# Nanobody variants against Rhythmically expressed gene 2 protein

The target is Rhythmically expressed gene 2 protein from Hymenoptera.

Target sequence: MINRIRPRLVTFDVTGTLLMTKLEENYIKIGSQHGLLIEPRKLARSFKNNFAQLSKEHPIYGKHTGLGWKNWWRMIVHNVFKEQHASVSTDTLDKIADSLISCYSTSKCWYKYPGTVDLLDSLQKKNIVLGVISNFDQRLESILEDIRIRQYFTFVLTSYDFGKEKPSLSIFEEALRLMQYHSEKEILPQEAMHIGDKLDNDYFGAKSAGWNALLIKHDNKLDASKVPREDVFKNLKELQRHFD

Starting nanobody (VHH), numbered sequentially along the chain: EVQLVESGGGVVQPGGSLRLSCAASGFTLSNYIMHWVRQAPGKGPEWVSSIFAPRGKTLYADSVKGRFTISRDNSKNTLYLQMNSLRPEDTALYYCARTSYFPRDPSSIILLANYSSQGTLVTVSS

The predicted pose of the binder on its target:
């Protein structure tokens, strides 16, 4: 605690850290607008399974296999709706997918956690450079603009744009390269900090790259026994106080 | 709505100069990495220059170093490219583009740009 060095760079994950989504609510609403009712617990399991399967078959939203992020998400949407509606037409599935892809490209399907703006504003006033490192497709920047937090970040680094993802060391090294365009002084890994909600991708990924790391758990159950208690925060307000 | 509108293209003799402008609306230009990209007839896009947020560090392609200068005027939210000592091979359609990311291979910038302008034609001929 008392030996904490103020970092020159703080990077954030987005989903589950600064922004949340209402996956079940959004899928149910848009599905019903096209005549399909889905059960939310089955949806949640189906989404998780399909996300894992497509991530294995088409890593990084299909960047390297040539599928591309838009078709990657269309396949997810098609599969989760077909698993509850076996006879649904491809035309109806395409309309639902287009609607969901459009919604998740804007603030309509994304929500700030309490304290997001206050934290970002506070860090910026301390002259800390802010960035984003997220396993995400090409829509992230426009989402951050629409939800009005893009202006806080010097860079937005997505796995889709870079071609490698967290927890790979290379995406953290890339963030330091990007930071270097902001500063004449070389930045060292120990002068950087990554804040996210995923134990492996964010906390241990950043630590393995030689960065400082903090773990945020928005009152969600997570086994953080492998992480020092002083590095775990239950909300963004508590995290903000850490930098005071 | 985000828009990038360029101007300043035209016909100029070898050795001449032009200044391209790119007016930005719907966002604060100094918060983003801004680029000039060109596309010569029958060729793919070629990165020309970038200016970085917020300190304004600049980078140039080897083919234009010492001849071209990228700059911005934050009060007018406008990006500029001053092109001096123009050569026939500088003939191209010039675009400005916005990104949040600068790739290791700058030829990828047009693919990574969230927004780009339609382009202004620069013709260098006698």
């Amino acid at each position: 605690m008392i030996n904490r060095i103020r970092p020159r760079l703080v990077t954030f994950d987005v989903t589950g850290t600064l922004l949340m989504t209402k996956l079940e609510e959004n899928y149910i609403k848009i599905g019903s607008q096209h005549g399909l009712l889905i059960e939310p617990r089955k949806l949640a399991r189906s989404f998780k399974n399909n996300f894992a399967q497509l991530s294995k078959e088409h890593p990084i939203y299909g960047k390297h296999t040539g599928l591309g992020w838009k078709n990657w998400w269309r396949m997810i949407v098609h599969n989760v709706f077909k698993e509850q509606h076996a006879s649904v037409s491809t035309d109806t599935l395409d309309k639902i997918a287009d609607s969901l892809i459009s919604c998740y490209s804007t603030s309509k399907c994304w929500y700030k956690y309490p304290g997001t703006v206050d934290l970002l504003d506070s860090l910026q006033k301390k002259n800390i450079v802010l960035g984003v490192i997220s396993n995400f497709d090409q829509r992230l920047e426009s989402i951050l603009e629409d939800i009005r937090i893009r202006q806080y970040f010097t860079f937005v680094l997505t796995s889709y744009d870079f071609g490698k993802e967290k927890p790979s060391l290379s995406i953290f090294e890339e963030a330091l390269r990007l930071m270097q365009y902001h500063s004449e002084k070389e930045i060292l890994p120990q002068e950087a900090m990554h804040i996210g909600d995923k134990l492996d991708n964010d906390y241990f990924g950043a630590k393995s790259a030689g960065w400082n790391a903090l773990l945020i758990k928005h009152d969600n159950k997570l086994d953080a026994s492998k992480v020092p208690r002083e590095d775990v925060f239950k909300n963004l307000k508590e995290l903000q106080r850490h930098f005071d | 709505e985000v828009q990038l509108v360029e101007s300043g293209g035209g016909v100029v003799q070898p050795g001449g100069s032009l200044r391209l402008s790119c007016a930005a609306s719907g966002f604060t230009l100094s918060n983003y990495i801004m680029h000039w990209v060109r596309q010569a007839p029958g060729k793919g896009p070629e990165w020309v220059s970038s200016i970085f947020a917020p300190r304004g560090k600049t980078l140039y392609a080897d083919s234009v170093k010492g001849r071209f200068t990228i700059s911005r005027d934050n009060s007018k939210n406008t990006l500029y490219l001053q092109m001096n000592s123009l050569r026939p091979e500088d003939t191209a359609l010039y675009y400005c583009a916005r990104t949040s990311y600068f790739p290791r291979d700058p030829s990828s910038i047009i693919l990574l740009a969230n927004y780009s302008s339609q382009g202004t034609l620069v013709t260098v001929s006698s």

All structures and effects on binding described here are computed by modelling the complex and assessing its interface, and none is measured.

## 1. L59F

L59F is strongly disfavored by the calculation, and the starting design remains the incumbent. Binder L59, on the strand following CDR2, rests against target Y181. The phenylalanine mutant cannot be placed reliably on the target, so its contacts offer no explanation for the loss.

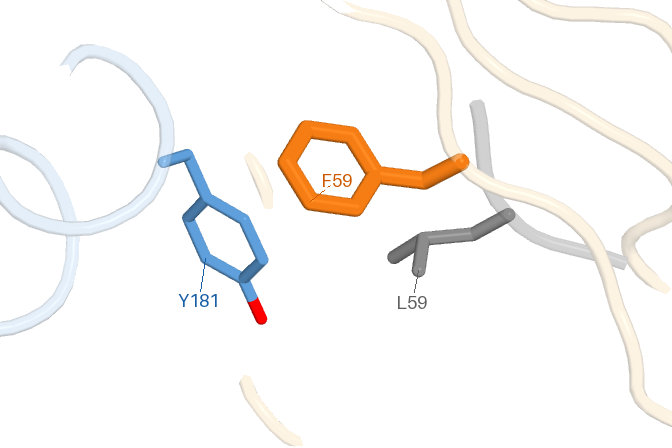
L59F beside target Y181, with the old side chain in gray, the new one in orange and the target in blue. Throughout, dashed lines are the polar contacts of just the one model drawn; the text counts only contacts that most of the models share.

## 2. S100N

S100N gives much lower predicted affinity and is not kept. In CDR3, binder S100 hydrogen-bonds to target E141 and R150 and touches V156. No dependable binding mode emerges with asparagine. It can also form hydrogen bonds, but may be too large for the space that serine occupies.

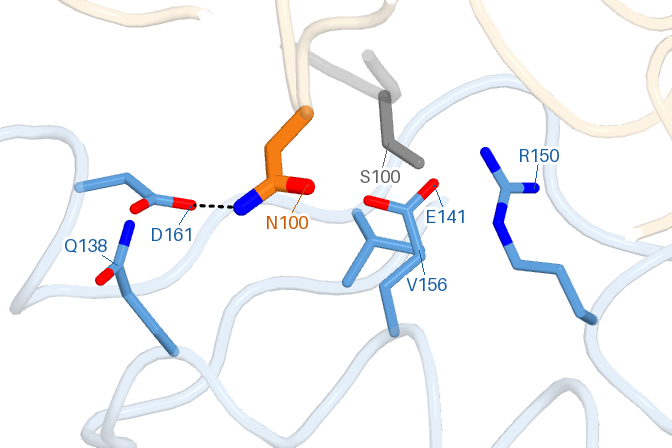
S100N with target Q138, E141, R150, V156 and D161.

## 3. F102I

With F102I the modelled interface deteriorates sharply, and the incumbent stands. Binder F102, in CDR3, lies against target Y181 while its backbone hydrogen-bonds to target R177. The mutant's placement is uncertain. Isoleucine retains the hydrophobicity but replaces a flat ring with a branched chain, which suggests that shape matters here.

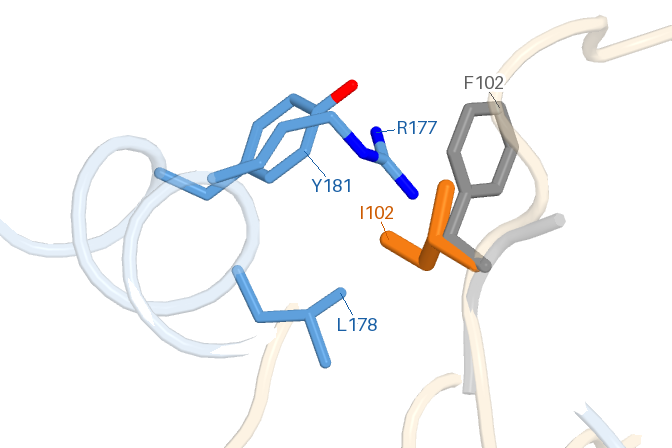
F102I with target R177, L178 and Y181.

## 4. R98K+Y101R

R98K+Y101R is a far poorer predicted binder and is discarded. Binder R98, at the base of CDR3, forms salt bridges with target E141 and E145. Binder Y101 nestles among target L157, D161, F162, E174 and L178 and hydrogen-bonds to E174.

The mutant has no reliable docked arrangement. Lysine keeps the charge at 98 but lacks arginine's broad hydrogen-bonding group, while arginine at 101 brings a charge to a partly hydrophobic site. Either could be responsible.

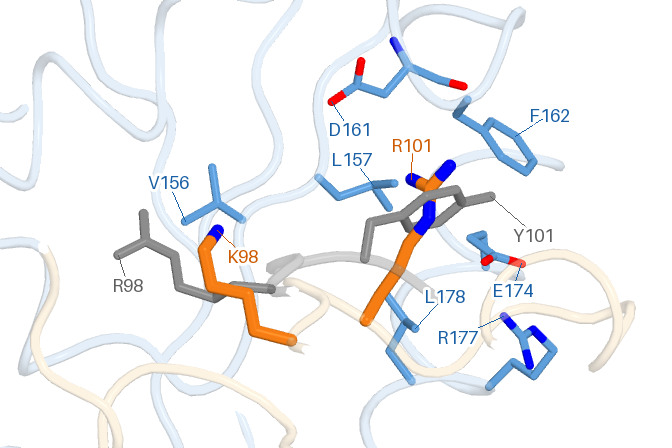
R98K+Y101R with target residues including L157, D161, F162, E174 and L178.

## 5. F102Y

The calculation heavily disfavors F102Y, so phenylalanine stays. The mutation adds only a hydroxyl to the ring that meets target Y181, yet the complex is no longer predicted with confidence. Together with F102I, this suggests a need for a ring with a nonpolar tip.

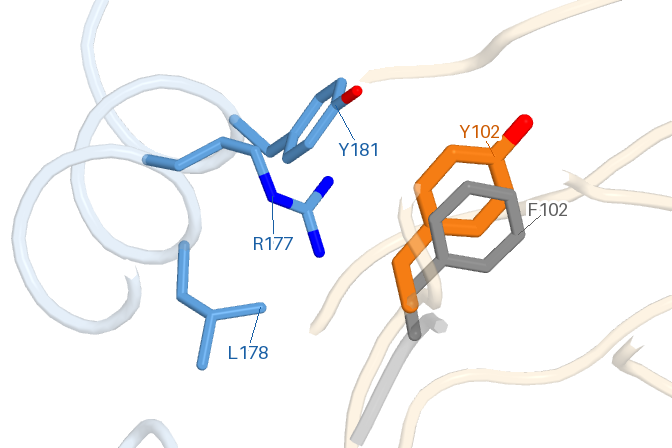
F102Y with target R177, L178 and Y181.

## 6. F52I+A113I

F52I+A113I has higher predicted affinity and becomes the incumbent. In CDR2, binder I52 preserves the contact that phenylalanine makes with target Y181, and nearby binder R55 gains a hydrogen bond to the backbone of target H182. Position 113, late in CDR3, has no persistent target contact with either side chain.

The smaller residue at 52 may let CDR2 settle more comfortably, or I113 may support the CDR3 conformation. Neither mutation is tested alone, so the gain belongs to the pair.

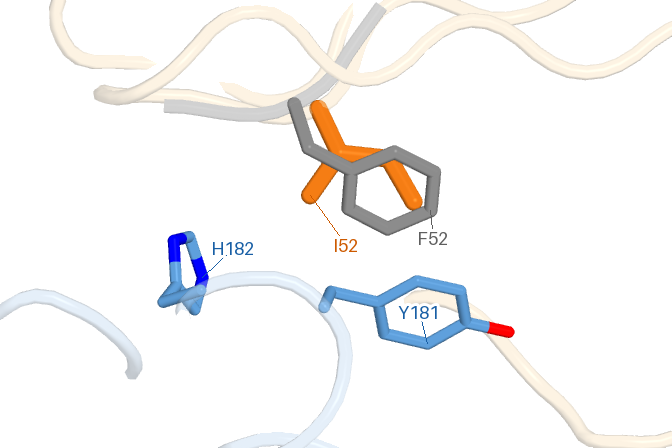
F52I with target Y181 and H182.

## 7. L59Y

L59Y leaves predicted affinity essentially unchanged and is not adopted. In the incumbent, binder L59 only grazes target Y181. Tyrosine makes fuller contact, but binder K57 loses its own contact with Y181, and the effects may cancel. A ring is therefore tolerated at 59. The contrast with L59F could reflect the hydroxyl or the intervening mutations at 52 and 113.

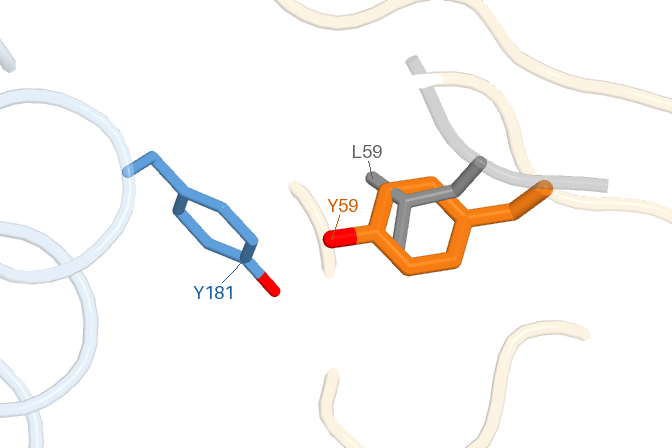
L59Y beside target Y181.

## 8. P54K

The modelled interface improves with P54K, which is carried forward. Binder P54, in CDR2, touches target T154 in the incumbent, whereas lysine finds no lasting partner. Elsewhere, the backbone of binder L112 gains a hydrogen bond to target Q138, and binder R55 loses its bond to the target H182 backbone. The benefit appears indirect, perhaps because removing proline's backbone constraint lets the nanobody sit differently.

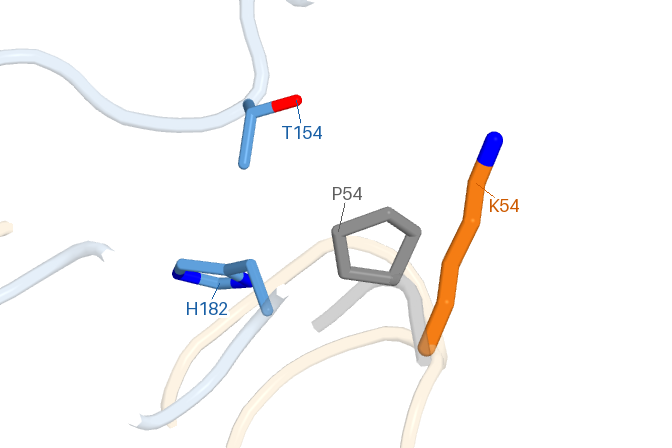
P54K with target T154 and H182.

## 9. A53G

A53G is favored by the calculation and joins the incumbent. Both alanine and glycine at this CDR2 position make only glancing contact with target H182. The gains lie elsewhere: the backbone of binder N31 hydrogen-bonds to target R150, and binder L59 settles against target Y181. Glycine permits more backbone conformations, which may allow this adjustment.

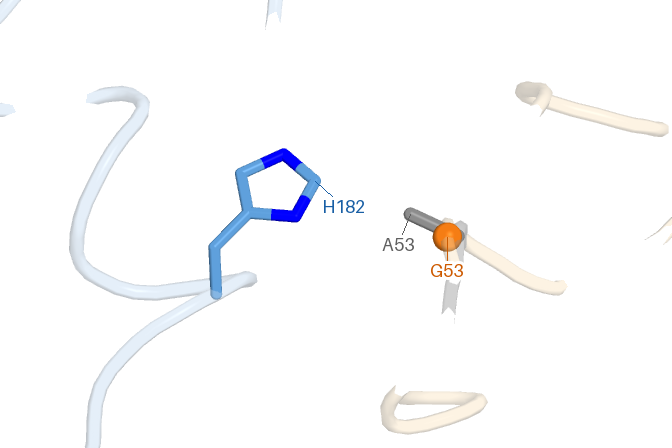
A53G beside target H182.

## 10. R55Q+N114D

Predicted affinity is far lower for R55Q+N114D, and neither mutation is kept. In the incumbent, binder R55 lies along target H182 and S183, and binder N114, near the end of CDR3, hydrogen-bonds to target Q138. The mutant yields no trustworthy complex. Glutamine shortens the side chain at 55, and both mutations make the binder more negative against a site rich in acidic residues, but their contributions cannot be separated.

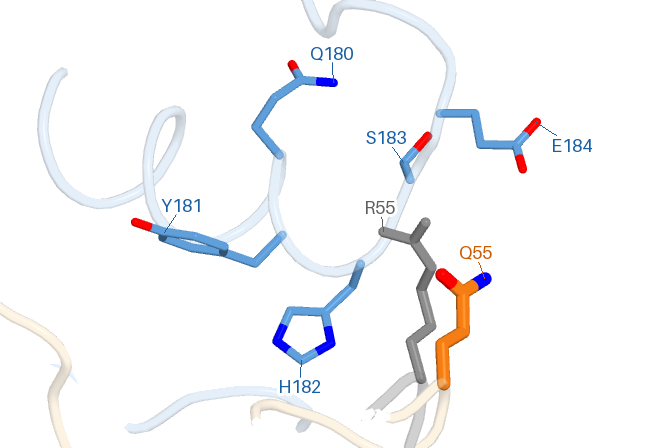
R55Q with target Q180, Y181, H182, S183 and E184.

## 11. R98Y

R98Y makes a much poorer predicted binder, leaving the incumbent in place. Tyrosine is neutral and cannot reproduce arginine's salt bridges with target E141 and E145, and the mutant's orientation on the target is unresolved. This single mutation shows that R98 matters in the model, probably through charge pairing, although the bulk of the ring may also contribute.

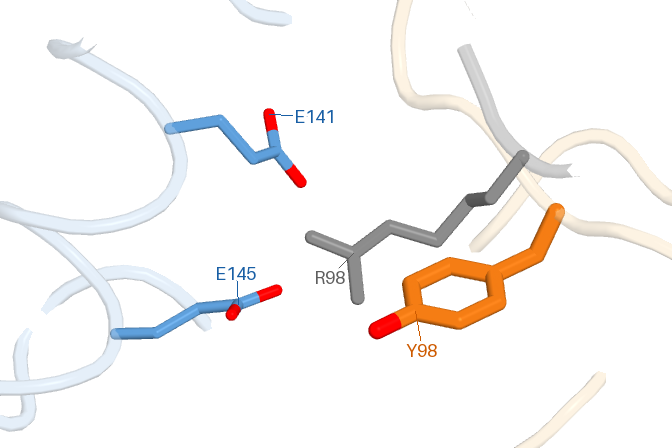
R98Y with target E141 and E145.

## 12. N31D+Y101D

N31D+Y101D is strongly disfavored by the calculation and is dropped. Binder N31, in CDR1, bonds to target R150 through its backbone, which aspartate could in principle also do. Aspartate at 101, however, removes the ring that meets target L157, F162 and L178 and would put a negative charge near target D161 and E174. Y101D is thus the likelier cause, though it is not isolated and the mutant has no reliable bound structure.

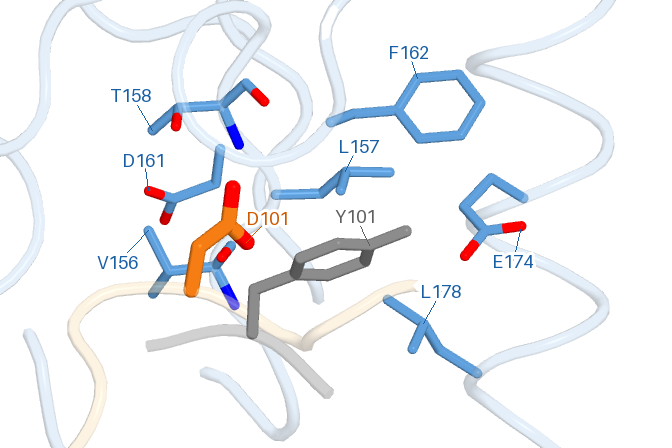
Y101D, with the mutant laid onto the earlier design's pose, among target residues including L157, D161, F162, E174 and L178.

## 13. S100R

The modelled interface deteriorates greatly with S100R, and serine is retained. In the incumbent, binder S100 touches and hydrogen-bonds to target E141. Arginine instead reaches target Q138 and D161, forming a salt bridge with the latter, but this does not compensate. As with S100N, the result suggests that the position needs a small side chain able to bond to E141.

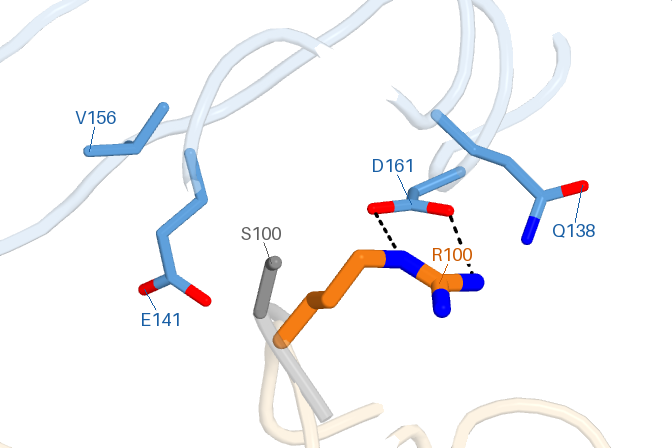
S100R with target Q138, E141, V156 and D161.

## 14. Y32D+R98H

Y32D+R98H has much lower predicted affinity and is rejected. Binder Y32, in CDR1, lies across target E141, E145 and R150 and hydrogen-bonds to E145. Aspartate forms a salt bridge with R150 but sits close to the like charge of E141. Histidine at 98 still touches target E141 but lacks the salt bridges to E141 and E145.

Neighboring contacts shift too. Binder S100 trades its packing against target E141 for contact and a backbone hydrogen bond with target V156, binder N114 meets E141, and binder N31 loses its bond to R150. Poorer pairing with the target's glutamates plausibly explains the result, and both mutations may contribute.

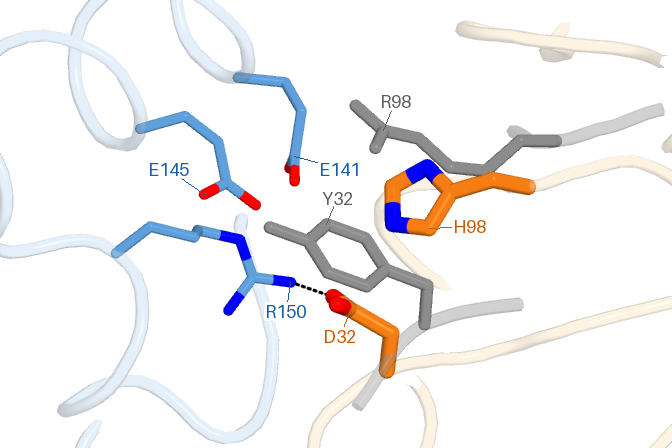
Y32D+R98H with target E141, E145 and R150.

## 15. N114L

The calculation is about neutral on N114L, and the incumbent keeps asparagine. The hydrogen bond from binder N114 to target Q138 gives way to leucine packing against the same residue. That bond appears dispensable when another contact replaces it.

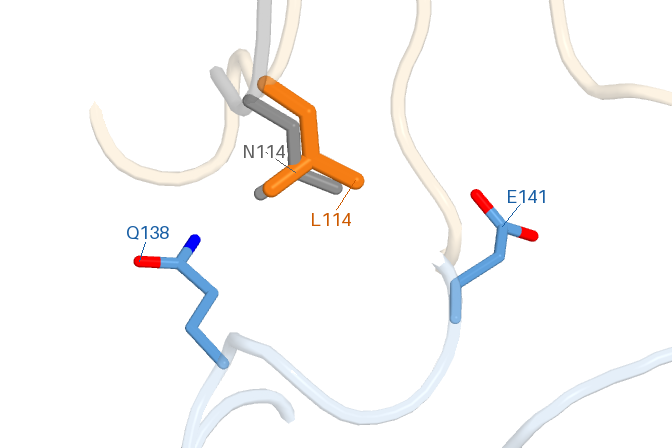
N114L with target Q138 and E141.

## 16. I52L

I52L is a poorer predicted binder, so isoleucine stays. Both isomers rest against target Y181, and the contacts do not account for the difference. Isoleucine branches closer to the backbone, which may better suit the local shape of CDR2.

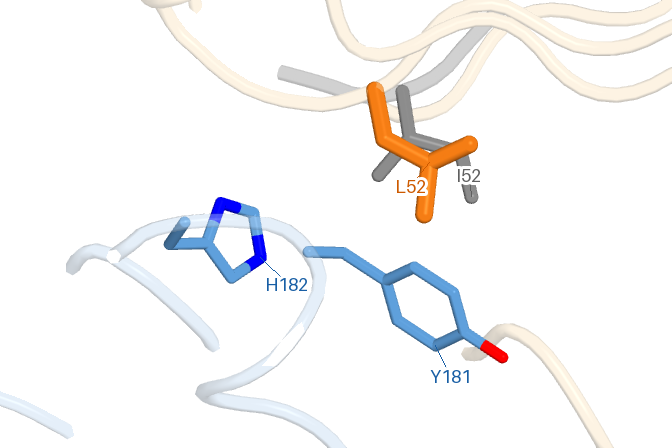
I52L with target Y181 and H182.

## 17. L59V+Y101L

With L59V+Y101L, predicted affinity is far lower, and the incumbent is unchanged. The shorter valine at 59 no longer holds contact with target Y181. Leucine at 101 still meets target L157, D161 and F162, but loses L178 and E174, including the hydrogen bond. Binder S100 also stops packing against target E141. Both replacements seem to lack the necessary reach, although their shares of the loss are unknown.

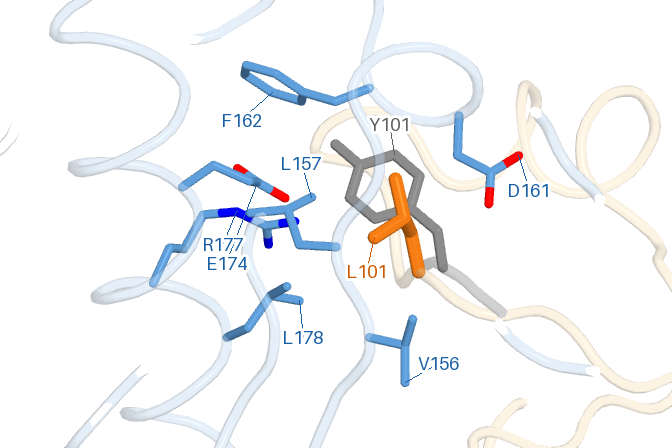
Y101L with target residues including L157, D161, F162, E174 and L178.

## Final design

The best design is the incumbent established by mutant 9, which carries F52I+A53G+P54K+A113I. It is a far better predicted binder than the starting design, and its interface is modelled with confidence.

Final sequence: EVQLVESGGGVVQPGGSLRLSCAASGFTLSNYIMHWVRQAPGKGPEWVSSIIGKRGKTLYADSVKGRFTISRDNSKNTLYLQMNSLRPEDTALYYCARTSYFPRDPSSIILLINYSSQGTLVTVSS

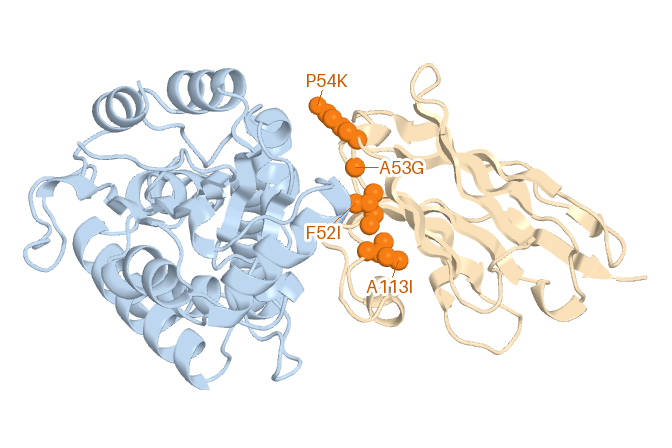
The whole final complex, with the target in pale blue, the binder in pale orange and the side chains that differ from the start as orange spheres.

## What the target wants from a binder

The predictions favor a closely specified CDR3. Arginine at 98 pairs with target E141 and E145, supported by a small serine at 100 and by Y32 from CDR1. Tyrosine at 101 supplies a ring for target L157, F162 and L178 and a hydrogen bond to E174. Binder R104 also pairs with E174, although it is never varied.

Around target Y181, the calculation prefers phenylalanine at binder position 102 and isoleucine at 52, with leucine at 59, where tyrosine is tolerated in the one background tested. It also favors glycine at 53 and lysine over proline at 54. These residues make little direct contact and probably act through loop conformation. Position 114 accepts asparagine or leucine against target Q138.

The predictions argue against enlarging binder S100, replacing R98, or making even the conservative changes F102Y and I52L. Every mutant that replaces Y101 or introduces aspartate also fares much worse, though each carries a second mutation. New salt bridges do not rescue the mutants that give up the existing bonds to target E141 and E145.